# Designing a minibinder against TraW from Comamonadaceae

The target is a domain of TraW, a Type-F conjugative transfer system protein from Comamonadaceae. Proteins of this family help build the pilus that some bacteria use to pass DNA to one another. The binder is a 90-residue minibinder made of four helices. Both the structures and the binding outcomes described here come from a structure prediction model; nothing has been measured in a laboratory.

Target sequence: MLAASVTVHAEDLGVYGSTYEIKERDAIDSFKEAAAKKLANGGKEQMIEGAKDRYLDSLANVKTPDGIHAAKANQIRHVDLSETVKETIKDTNGFVIVAAGTKINPLALGGLSKKLFFIDAKEDWQIDLVRRRSKPEDKIILLGGSIFVAGEKLNRKVYLDVPGLHKRMDIRVLPSIASQDGALLKVEEVKQ

Starting design: SSLDNYESAINIFIIIFIAQDDKFDNLYVKLQEAFFIFKEIVEEEDEEEKEELKEFYNELVEEMAEELKKDYPDFPPEFTAAFLKVLKEN

Predicted complex (target, then binder):
């Protein structure tokens, strides 16, 4: 994505009017200070760029989570996405943000107006399923393969499974199509 | 205990970010990156590099906080506060 720019300040642009010894010593100290700043910033930037490169590599080789398999039958399930808050959440001033025992249904807070297609992009027939059954506004969540290949084949944005999403939506097999059915999540499992 | 409490808040926000229209897509993508960096932090054995990754993670969290405040002012503030608290105390 975007690389951070670090501007290195040029320390010795003008040597005017001072004695040579004083200016030379000031220039040496300025050079040492600039080099230290550049090294510290360069080291941080190099490590961050390394992490970003590993992230990009992971997008090309999304590993299917353990326990998720190809669907063996067409099936529709319903999942309750509600969470009951176990402990009161307070801000740093001690004011209650969310009280313990509060039951929150994310589908009640804004709903899900589109379908979520959970797929393994290594399987061409799952790509074909998305083509046949999705609308442009539906979201494609990748649980296997390359996000870049899937995006190119579908000519669409493809999303990753943020850790926990597939578990919370009780996705057990691929492909699965999630949509809202009243207060519940409907999960359709599709056999090849 | 405190981890269980934070897990519920995170799960709710993940679902909200992906479930609602495309306006939360930037937040969902930033959250993906943040979780990847968090995994890098856990696996990093060099304490100096681990601290640098933590600084980057905290920058990502602050960026999400600013985006929520600036671009989604009608989002329920109690859930925003819970979300940010969980991410920052992670």
């Amino acid at each position: 994505m975007l690389a951070a720019s670090v501007t290195v300040h040029a320390e010795d642009l003008g040597v005017y009017g001072s004695t040579y010894e004083i200016k030379e010593r000031d220039a040496i100290d300025s050079f040492k200070e600039a080099a230290a700043k550049k090294l510290a910033n360069g080291g941080k930037e190099q490590m961050i760029e390394g992490a970003k490169d590993r992230y990009l590599d992971s997008l090309a080789n999304v590993k299917t989570p353990d326990g998720i398999h190809a669907a063996k039958a067409n099936q529709i399930r319903h999942v309750d996405l509600s969470e009951t808050v176990k402990e009161t959440i307070k801000d740093t001033n001690g004011f209650v943000i969310v009280a313990a025992g509060t039951k929150i249904n994310p589908l009640a807070l804004g709903g899900l107006s589109k379908k979520l297609f959970f797929i393994d992009a290594k399987e061409d027939w799952q790509i074909d399923l998305v083509r046949r059954r999705s609308k442009p506004e539906d979201k494609i969540i990748l649980l296997g393969g390359s996000i870049f290949v899937a995006g190119e084949k579908l000519n669409r944005k493809v999303y990753l499974d943020v850790p926990g999403l597939h578990k919370r939506m009780d996705i057990r097999v691929l492909p699965s199509i999630a949509s809202q059915d009243g207060a519940l999540l409907k999960v359709e499992e599709v056999k090849q | 205990s405190s981890l269980d409490n934070y897990e519920s808040a995170i799960n709710i926000f993940i679902i909200i970010f992906i479930a609602q229209d495309d306006k939360f897509d930037n937040l969902y993508v930033k959250l993906q990156e943040a979780f990847f960096i968090f995994k890098e932090i856990v696996e990093e054995e060099d304490e100096e590099e681990k601290e640098e990754l933590k600084e980057f993670y905290n920058e990502l969290v602050e960026e999400m906080a600013e985006e929520l405040k600036k671009d989604y002012p009608d989002f329920p503030p109690e859930f925003t506060a819970a979300f940010l608290k969980v991410l920052k105390e992670n």

## The site and the starting interface

The target's site combines greasy surface with a great deal of positive charge. Leu81, Ile104, Pro106, Leu109, Leu165 and Met169 form a hydrophobic patch. Target helices carrying Lys44, Met47, Ile48, Arg54 and Tyr55 lie to one side, and loops containing Lys86 to Lys90, Gly110 to Lys114 and Lys157 to Gly164 complete the surface.

In the starting design, helix 1 of the binder lays Ile12, Ile14, Ile15 and Ile18 over the hydrophobic patch. Binder Asp25, on helix 2, forms salt bridges with target Lys139 and Lys157, while binder Tyr28, Gln32 and Phe35 line the loop around target Val162. Helix 3 of the binder reaches target Met47, and helix 4 adds Phe79 against target Ile104 and Leu109. This is the first working design.

## Leu53 to Tyr

This swap on binder helix 3 is predicted to be helpful, and it becomes the working design. Leu53 rests only against target Met47. Tyr53 keeps that contact, adds target Ile48, and hydrogen-bonds to Arg54 and to the backbone of Met47. A likely reason is that tyrosine offers both a greasy ring and a polar group, where leucine offers only grease.

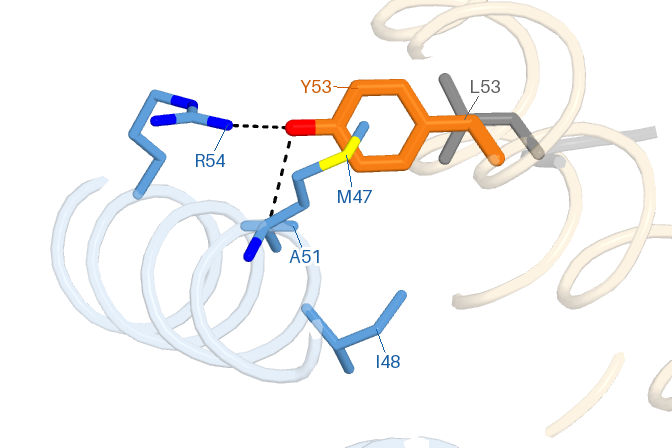
Close-up of Leu53 to Tyr, with the old side chain in gray, the new one in orange, and target residues Met47, Ile48, Ala51 and Arg54 in blue. These views use one predicted model apiece and draw its polar contacts as dashes; the text counts only contacts that most of the models share.

## Asn5 to Met, Ile15 to Tyr, Gln32 to Met, Glu55 to Gly

Together these four swaps rank far worse than the working design, which stays as it was. Met5 loses Asn5's hydrogen bonds to the backbone of target Lys86 and Glu87. Tyr15 keeps Ile15's contacts with target Leu81, Pro106 and Met169 and adds Leu107 and Leu112. Met32 still touches target Leu160 and Val162 but drops the hydrogen bond to Tyr55, and Gly55 gives up a salt bridge with target Lys38. The whole pose shifts. The lost polar contacts may contribute, but the swaps cannot be separated.

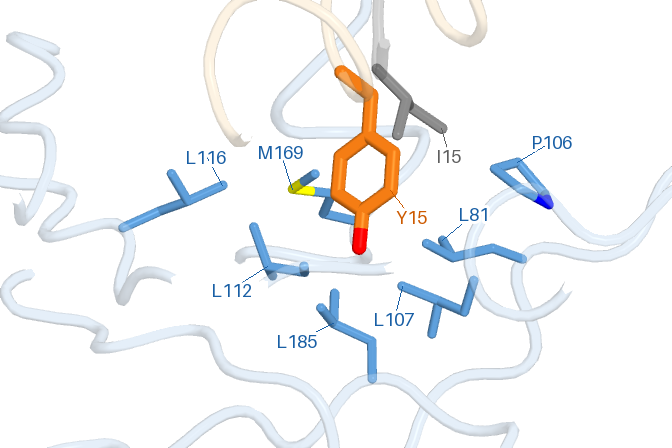
Close-up of Ile15 to Tyr, with target residues including Leu81, Pro106, Leu107, Leu112 and Met169.

## Glu33 to Lys

Here the modelled interface deteriorates badly, and the swap is not kept. On binder helix 2, Glu33 hydrogen-bonds to target Ser30 and lies against target Phe31 and Tyr55. Lys33 retains only the Tyr55 contact. The reversal of charge is a plausible cause, since this side of the target already carries positive residues such as Lys52 and Arg54.

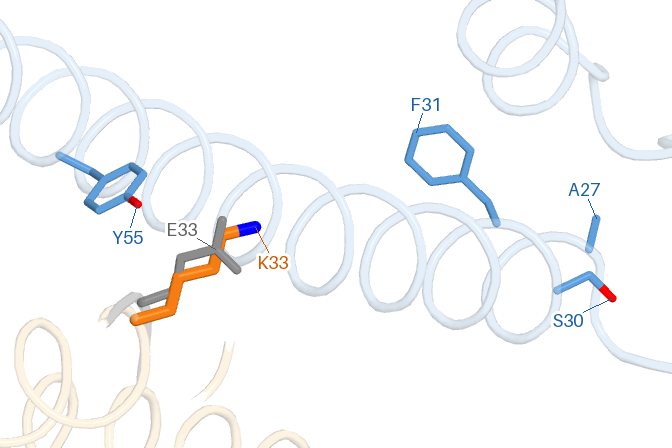
Close-up of Glu33 to Lys, with target residues Ala27, Ser30, Phe31 and Tyr55.

## Gln32 to Leu

This design is a poorer predicted binder than the working design, so Gln32 remains. Leu32 keeps the contacts with target Leu160 and Val162 but cannot make Gln32's hydrogen bond to target Tyr55. The pose also shifts, and binder Ile18 loses its backbone hydrogen bond to target Lys139. The position probably needs some polarity as well as bulk.

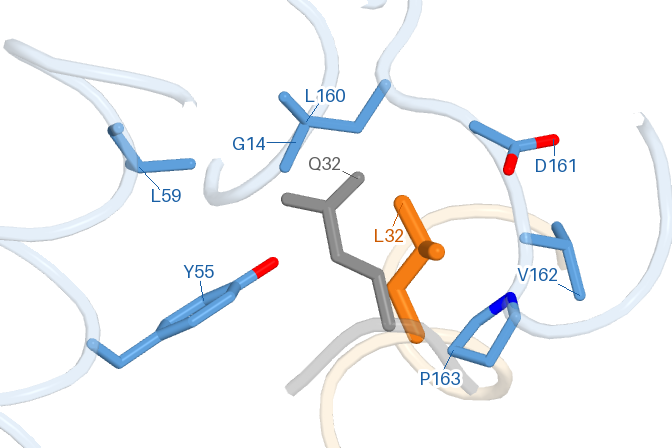
Close-up of Gln32 to Leu, with target residues including Tyr55, Leu59, Leu160 and Val162.

## Glu48 to Leu

The prediction rates this swap as strongly damaging, and it is dropped. Glu48, on binder helix 3, forms a salt bridge with target Lys44, whereas Leu48 has no lasting contact with the target. The pose shifts too, costing binder Ile12 its contact with target Ile104. Losing a negative charge opposite a lysine is the likeliest local reason.

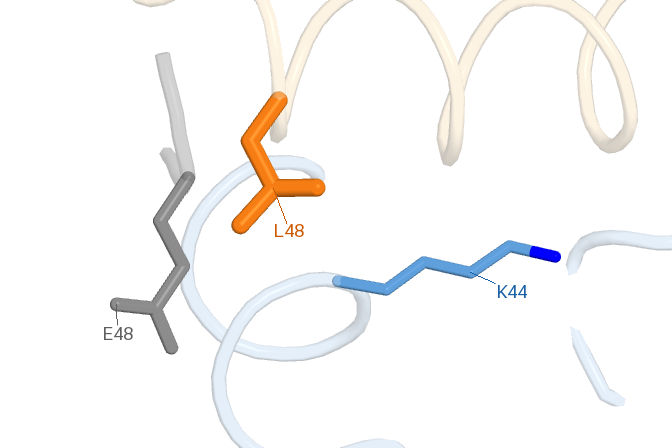
Close-up of Glu48 to Leu, with target residue Lys44.

## Ser2 to Asn, Phe17 to Met, Glu40 to Val, Tyr53 to Phe

As a set, these swaps rank worse than the working design and are not carried forward. Position 2 has no lasting target contact before or after, and position 17 only brushes target Lys139 either way. Val40 lies against target Arg54 but lacks Glu40's salt bridge to it. Phe53 still covers target Met47 and gains Ala51, yet loses Tyr53's hydrogen bonds to Arg54 and the Met47 backbone. Both larger changes remove polar contacts with Arg54, which may explain the decline, though neither was tested alone.

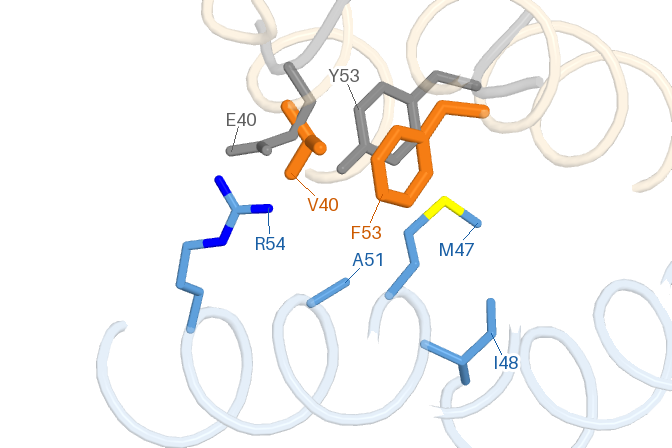
Close-up of Tyr53 to Phe and Glu40 to Val, with target residues Met47, Ile48, Ala51 and Arg54.

## Ala19 to Ser

This swap is predicted to be harmless, making almost no difference, and the working design keeps Ala19. At the end of binder helix 1, both alanine and serine sit against target Leu112. The two side chains are similarly small, which fits the near-equal outcome.

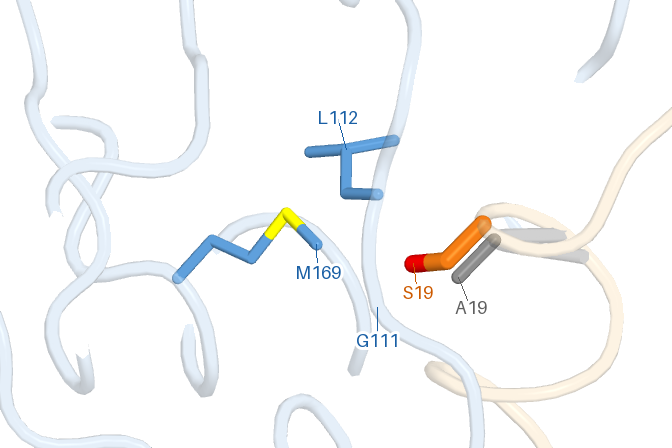
Close-up of Ala19 to Ser, with target residues Gly111, Leu112 and Met169.

## Phe56 to Leu

Leucine is predicted to be tolerated here, ranking about level with phenylalanine, but it is not adopted. Phe56, on binder helix 3, lies against target Ser30, Phe31, Ala34 and Ile48. The smaller Leu56 only grazes Ala34 and Ile48. So much lost contact might be expected to cost more; the contacts do not explain why it doesn't.

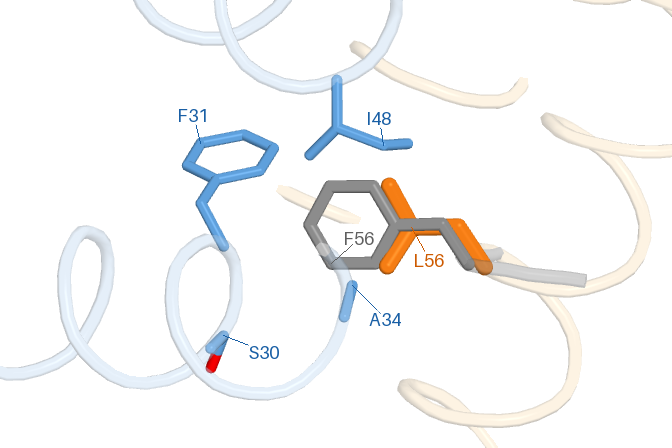
Close-up of Phe56 to Leu, with target residues Ser30, Phe31, Ala34 and Ile48.

## Ser8 to Thr, Gln20 to Tyr, Glu55 to Thr, Glu59 to Arg

With all four swaps in place, the design ranks far worse, and the working design is unchanged. Thr8 touches target Glu83 as lightly as Ser8 does, and also brushes Thr84 and Val85. Tyr20 keeps the contact with target Gly110 but loses the backbone hydrogen bond to Lys139. Thr55 and Arg59 give up salt bridges with target Lys38 and Lys37. Removing two negative charges from a lysine-rich area, and adding a positive one, probably hurts, but the share due to each swap is unknown.

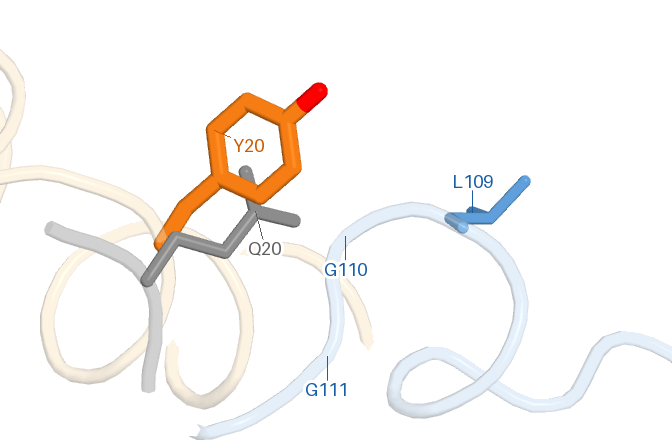
Close-up of Gln20 to Tyr, with target residues Leu109, Gly110 and Gly111.

## Phe36 to Val

The modelled interface is worse with valine, and Phe36 stays. On binder helix 2, Phe36 spans target Phe31, Arg54 and Tyr55; Val36 reaches only Tyr55. The simplest reading is size, because valine is too small to cover the same surface. Binder Glu48 also loses its salt bridge with target Lys44.

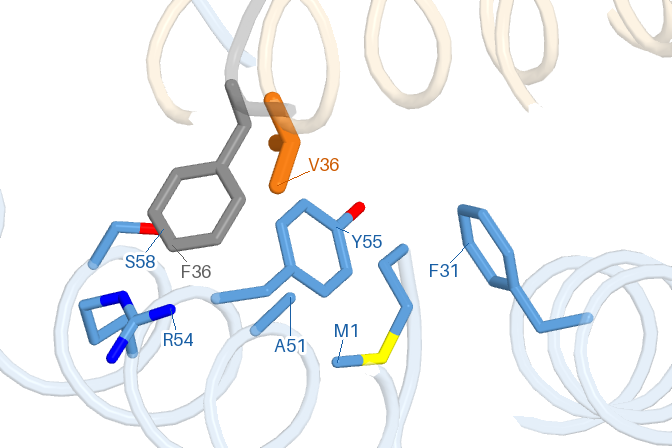
Close-up of Phe36 to Val, with target residues including Phe31, Ala51, Arg54 and Tyr55.

## Leu60 to Phe

This single swap is predicted to be very harmful, and it is set aside. Leu60, on binder helix 3, merely grazes target Ser30, and Phe60 has no lasting target contact at all. Yet the pose shifts, and on helix 1 binder Ile12 and Ile15 lose contacts with target Glu83 and Leu81. The larger ring may be hard to accommodate, but the local contacts alone do not account for so large a drop.

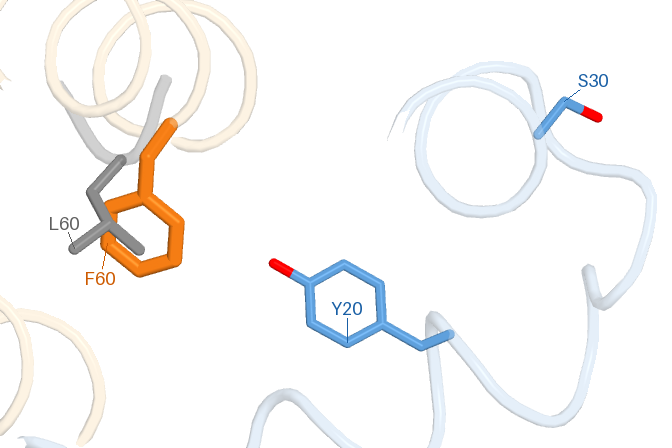
Close-up of Leu60 to Phe, with target residues Tyr20 and Ser30.

## Gln32 to His

Histidine at this position ranks better than glutamine, and the swap joins the working design. His32 preserves the hydrogen bond to target Tyr55 and the contacts with Leu160 and Val162, and it also lies against the Tyr55 ring. A side chain both polar and aromatic seems to suit this spot between a tyrosine and a greasy loop.

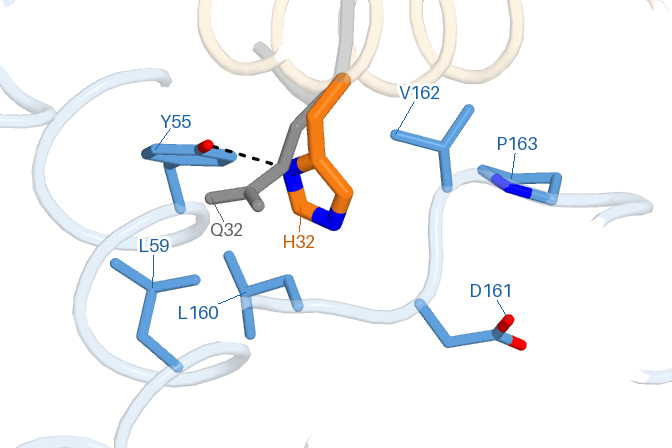
Close-up of Gln32 to His, with target residues including Tyr55, Leu59, Leu160 and Val162.

## Ile15 to Phe, Phe35 to Leu, Glu49 to Met, Glu78 to Ala

This combination is a far poorer predicted binder, and none of it is kept. Phe15 holds Ile15's contacts with target Leu81, Pro106 and Met169 and adds Leu107. Leu35 keeps target Pro163 but loses Val162. Met49 still meets target Met47, and Ala78 sits against target Ile97. Elsewhere, binder Ile18 loses target Leu116 and Leu165, and Ala19 loses Leu112. The bulkier ring at 15 may disturb these neighbors, but the combined test cannot show it.

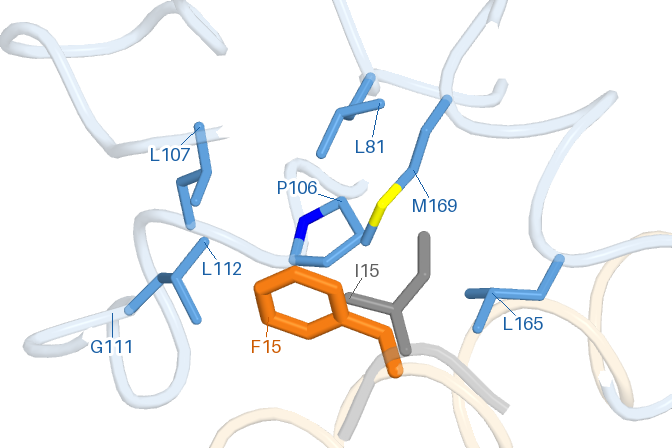
Close-up of Ile15 to Phe, with target residues including Leu81, Pro106, Leu107, Leu165 and Met169.

## Asp4 to Ser, Asp25 to Met, Phe79 to Ser, Lys85 to Arg

These swaps are predicted to be severely damaging together, and the working design stands. Met25 touches target Tyr159 and Val162 but loses Asp25's salt bridges with Lys139 and Lys157 and its hydrogen bond to Tyr159. Ser4, Ser79 and Arg85 keep no lasting target contact, where Asp4 met Lys86, Phe79 covered Ile104 and Leu109, and Lys85 met Ile89 and Lys90. The binder adopts a different pose. Loss of charge at 25 and of grease at 79 are both plausible contributors.

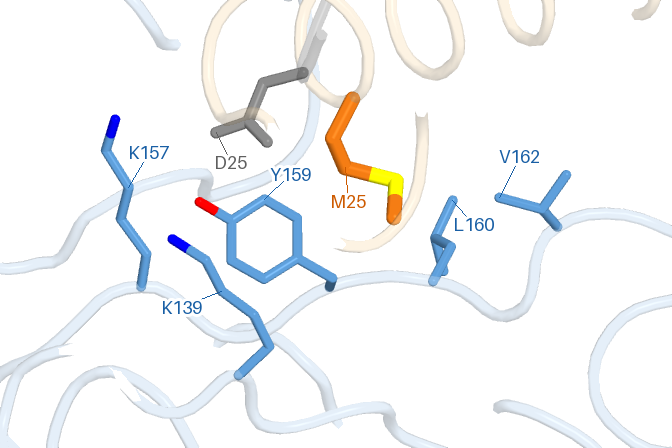
Close-up of Asp25 to Met, with target residues Lys139, Lys157, Tyr159, Leu160 and Val162.

## Ser8 to Gly, Ala19 to Ser, Glu33 to Tyr, Glu49 to Lys

The four swaps together are predicted to be advantageous, and all enter the working design. Gly8 and Lys49 have lighter contact with target Glu83 and Met47 than Ser8 and Glu49 had. Ser19 stays against target Leu112. Tyr33 gives up Glu33's contacts with target Ser30 and Phe31 but remains against Tyr55. Elsewhere, binder Tyr6 reaches target Ile89 and binder Asp21 hydrogen-bonds to Ser113, while binder Asn5 loses its hydrogen bond to the Glu87 backbone. An aromatic pairing at 33 may help, but the contacts do not settle which swap matters.

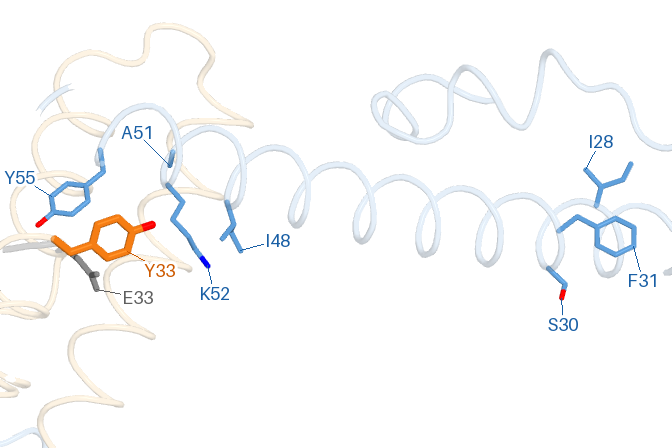
Close-up of Glu33 to Tyr, with target residues including Ser30, Phe31, Ala51, Lys52 and Tyr55.

## The final design

This last working design is the best overall, and it ranks far better than the starting design. It carries Gly8, Ser19, His32, Tyr33, Lys49 and Tyr53, and its interface is predicted with confidence.

Final design: SSLDNYEGAINIFIIIFISQDDKFDNLYVKLHYAFFIFKEIVEEEDEEKKEEYKEFYNELVEEMAEELKKDYPDFPPEFTAAFLKVLKEN

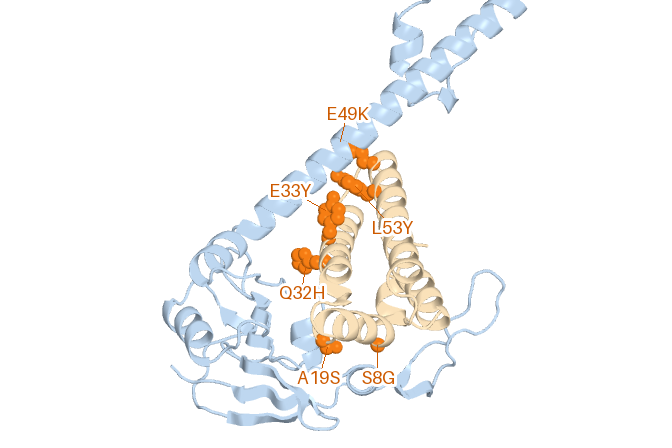
The whole final complex, with the target in pale blue, the binder in pale orange, and side chains that differ from the start as orange spheres.

## What this target wants from a binder

The predictions favor a greasy helix 1, with Ile12, Ile14, Ile15 and Ile18 of the binder over the target's hydrophobic patch. Aromatic replacements at 15 appear only in combinations that fare far worse, so isoleucine is the safer choice there, though not a proven need.

On helix 2, position 32 favors a side chain that can both hydrogen-bond to target Tyr55 and cover Leu160 and Val162: histidine ranks above glutamine, and glutamine above leucine. Position 36 favors a large aromatic over valine. Position 33 disfavors lysine, while tyrosine is promising but tested only alongside other swaps. Asp25 faces target Lys139 and Lys157, and keeping its negative charge looks prudent.

On helix 3, tyrosine at 53 is favored over leucine, and phenylalanine may fall short because it lacks the polar group. Glu48 is preferred to leucine, Phe56 tolerates leucine, and phenylalanine at 60 is best avoided. Acids at 55 and 59 suit the nearby target lysines, although their loss was seen only in combinations. On helix 4, Phe79 probably deserves to stay greasy, with the same caution.

Overall, the predictions favor grease over the central patch, negative charge opposite the target's lysines and arginines, and side chains that are both aromatic and polar beside Tyr55 and Arg54. What to avoid is trading a polar contact for grease alone, or adding positive charge where the target already has plenty.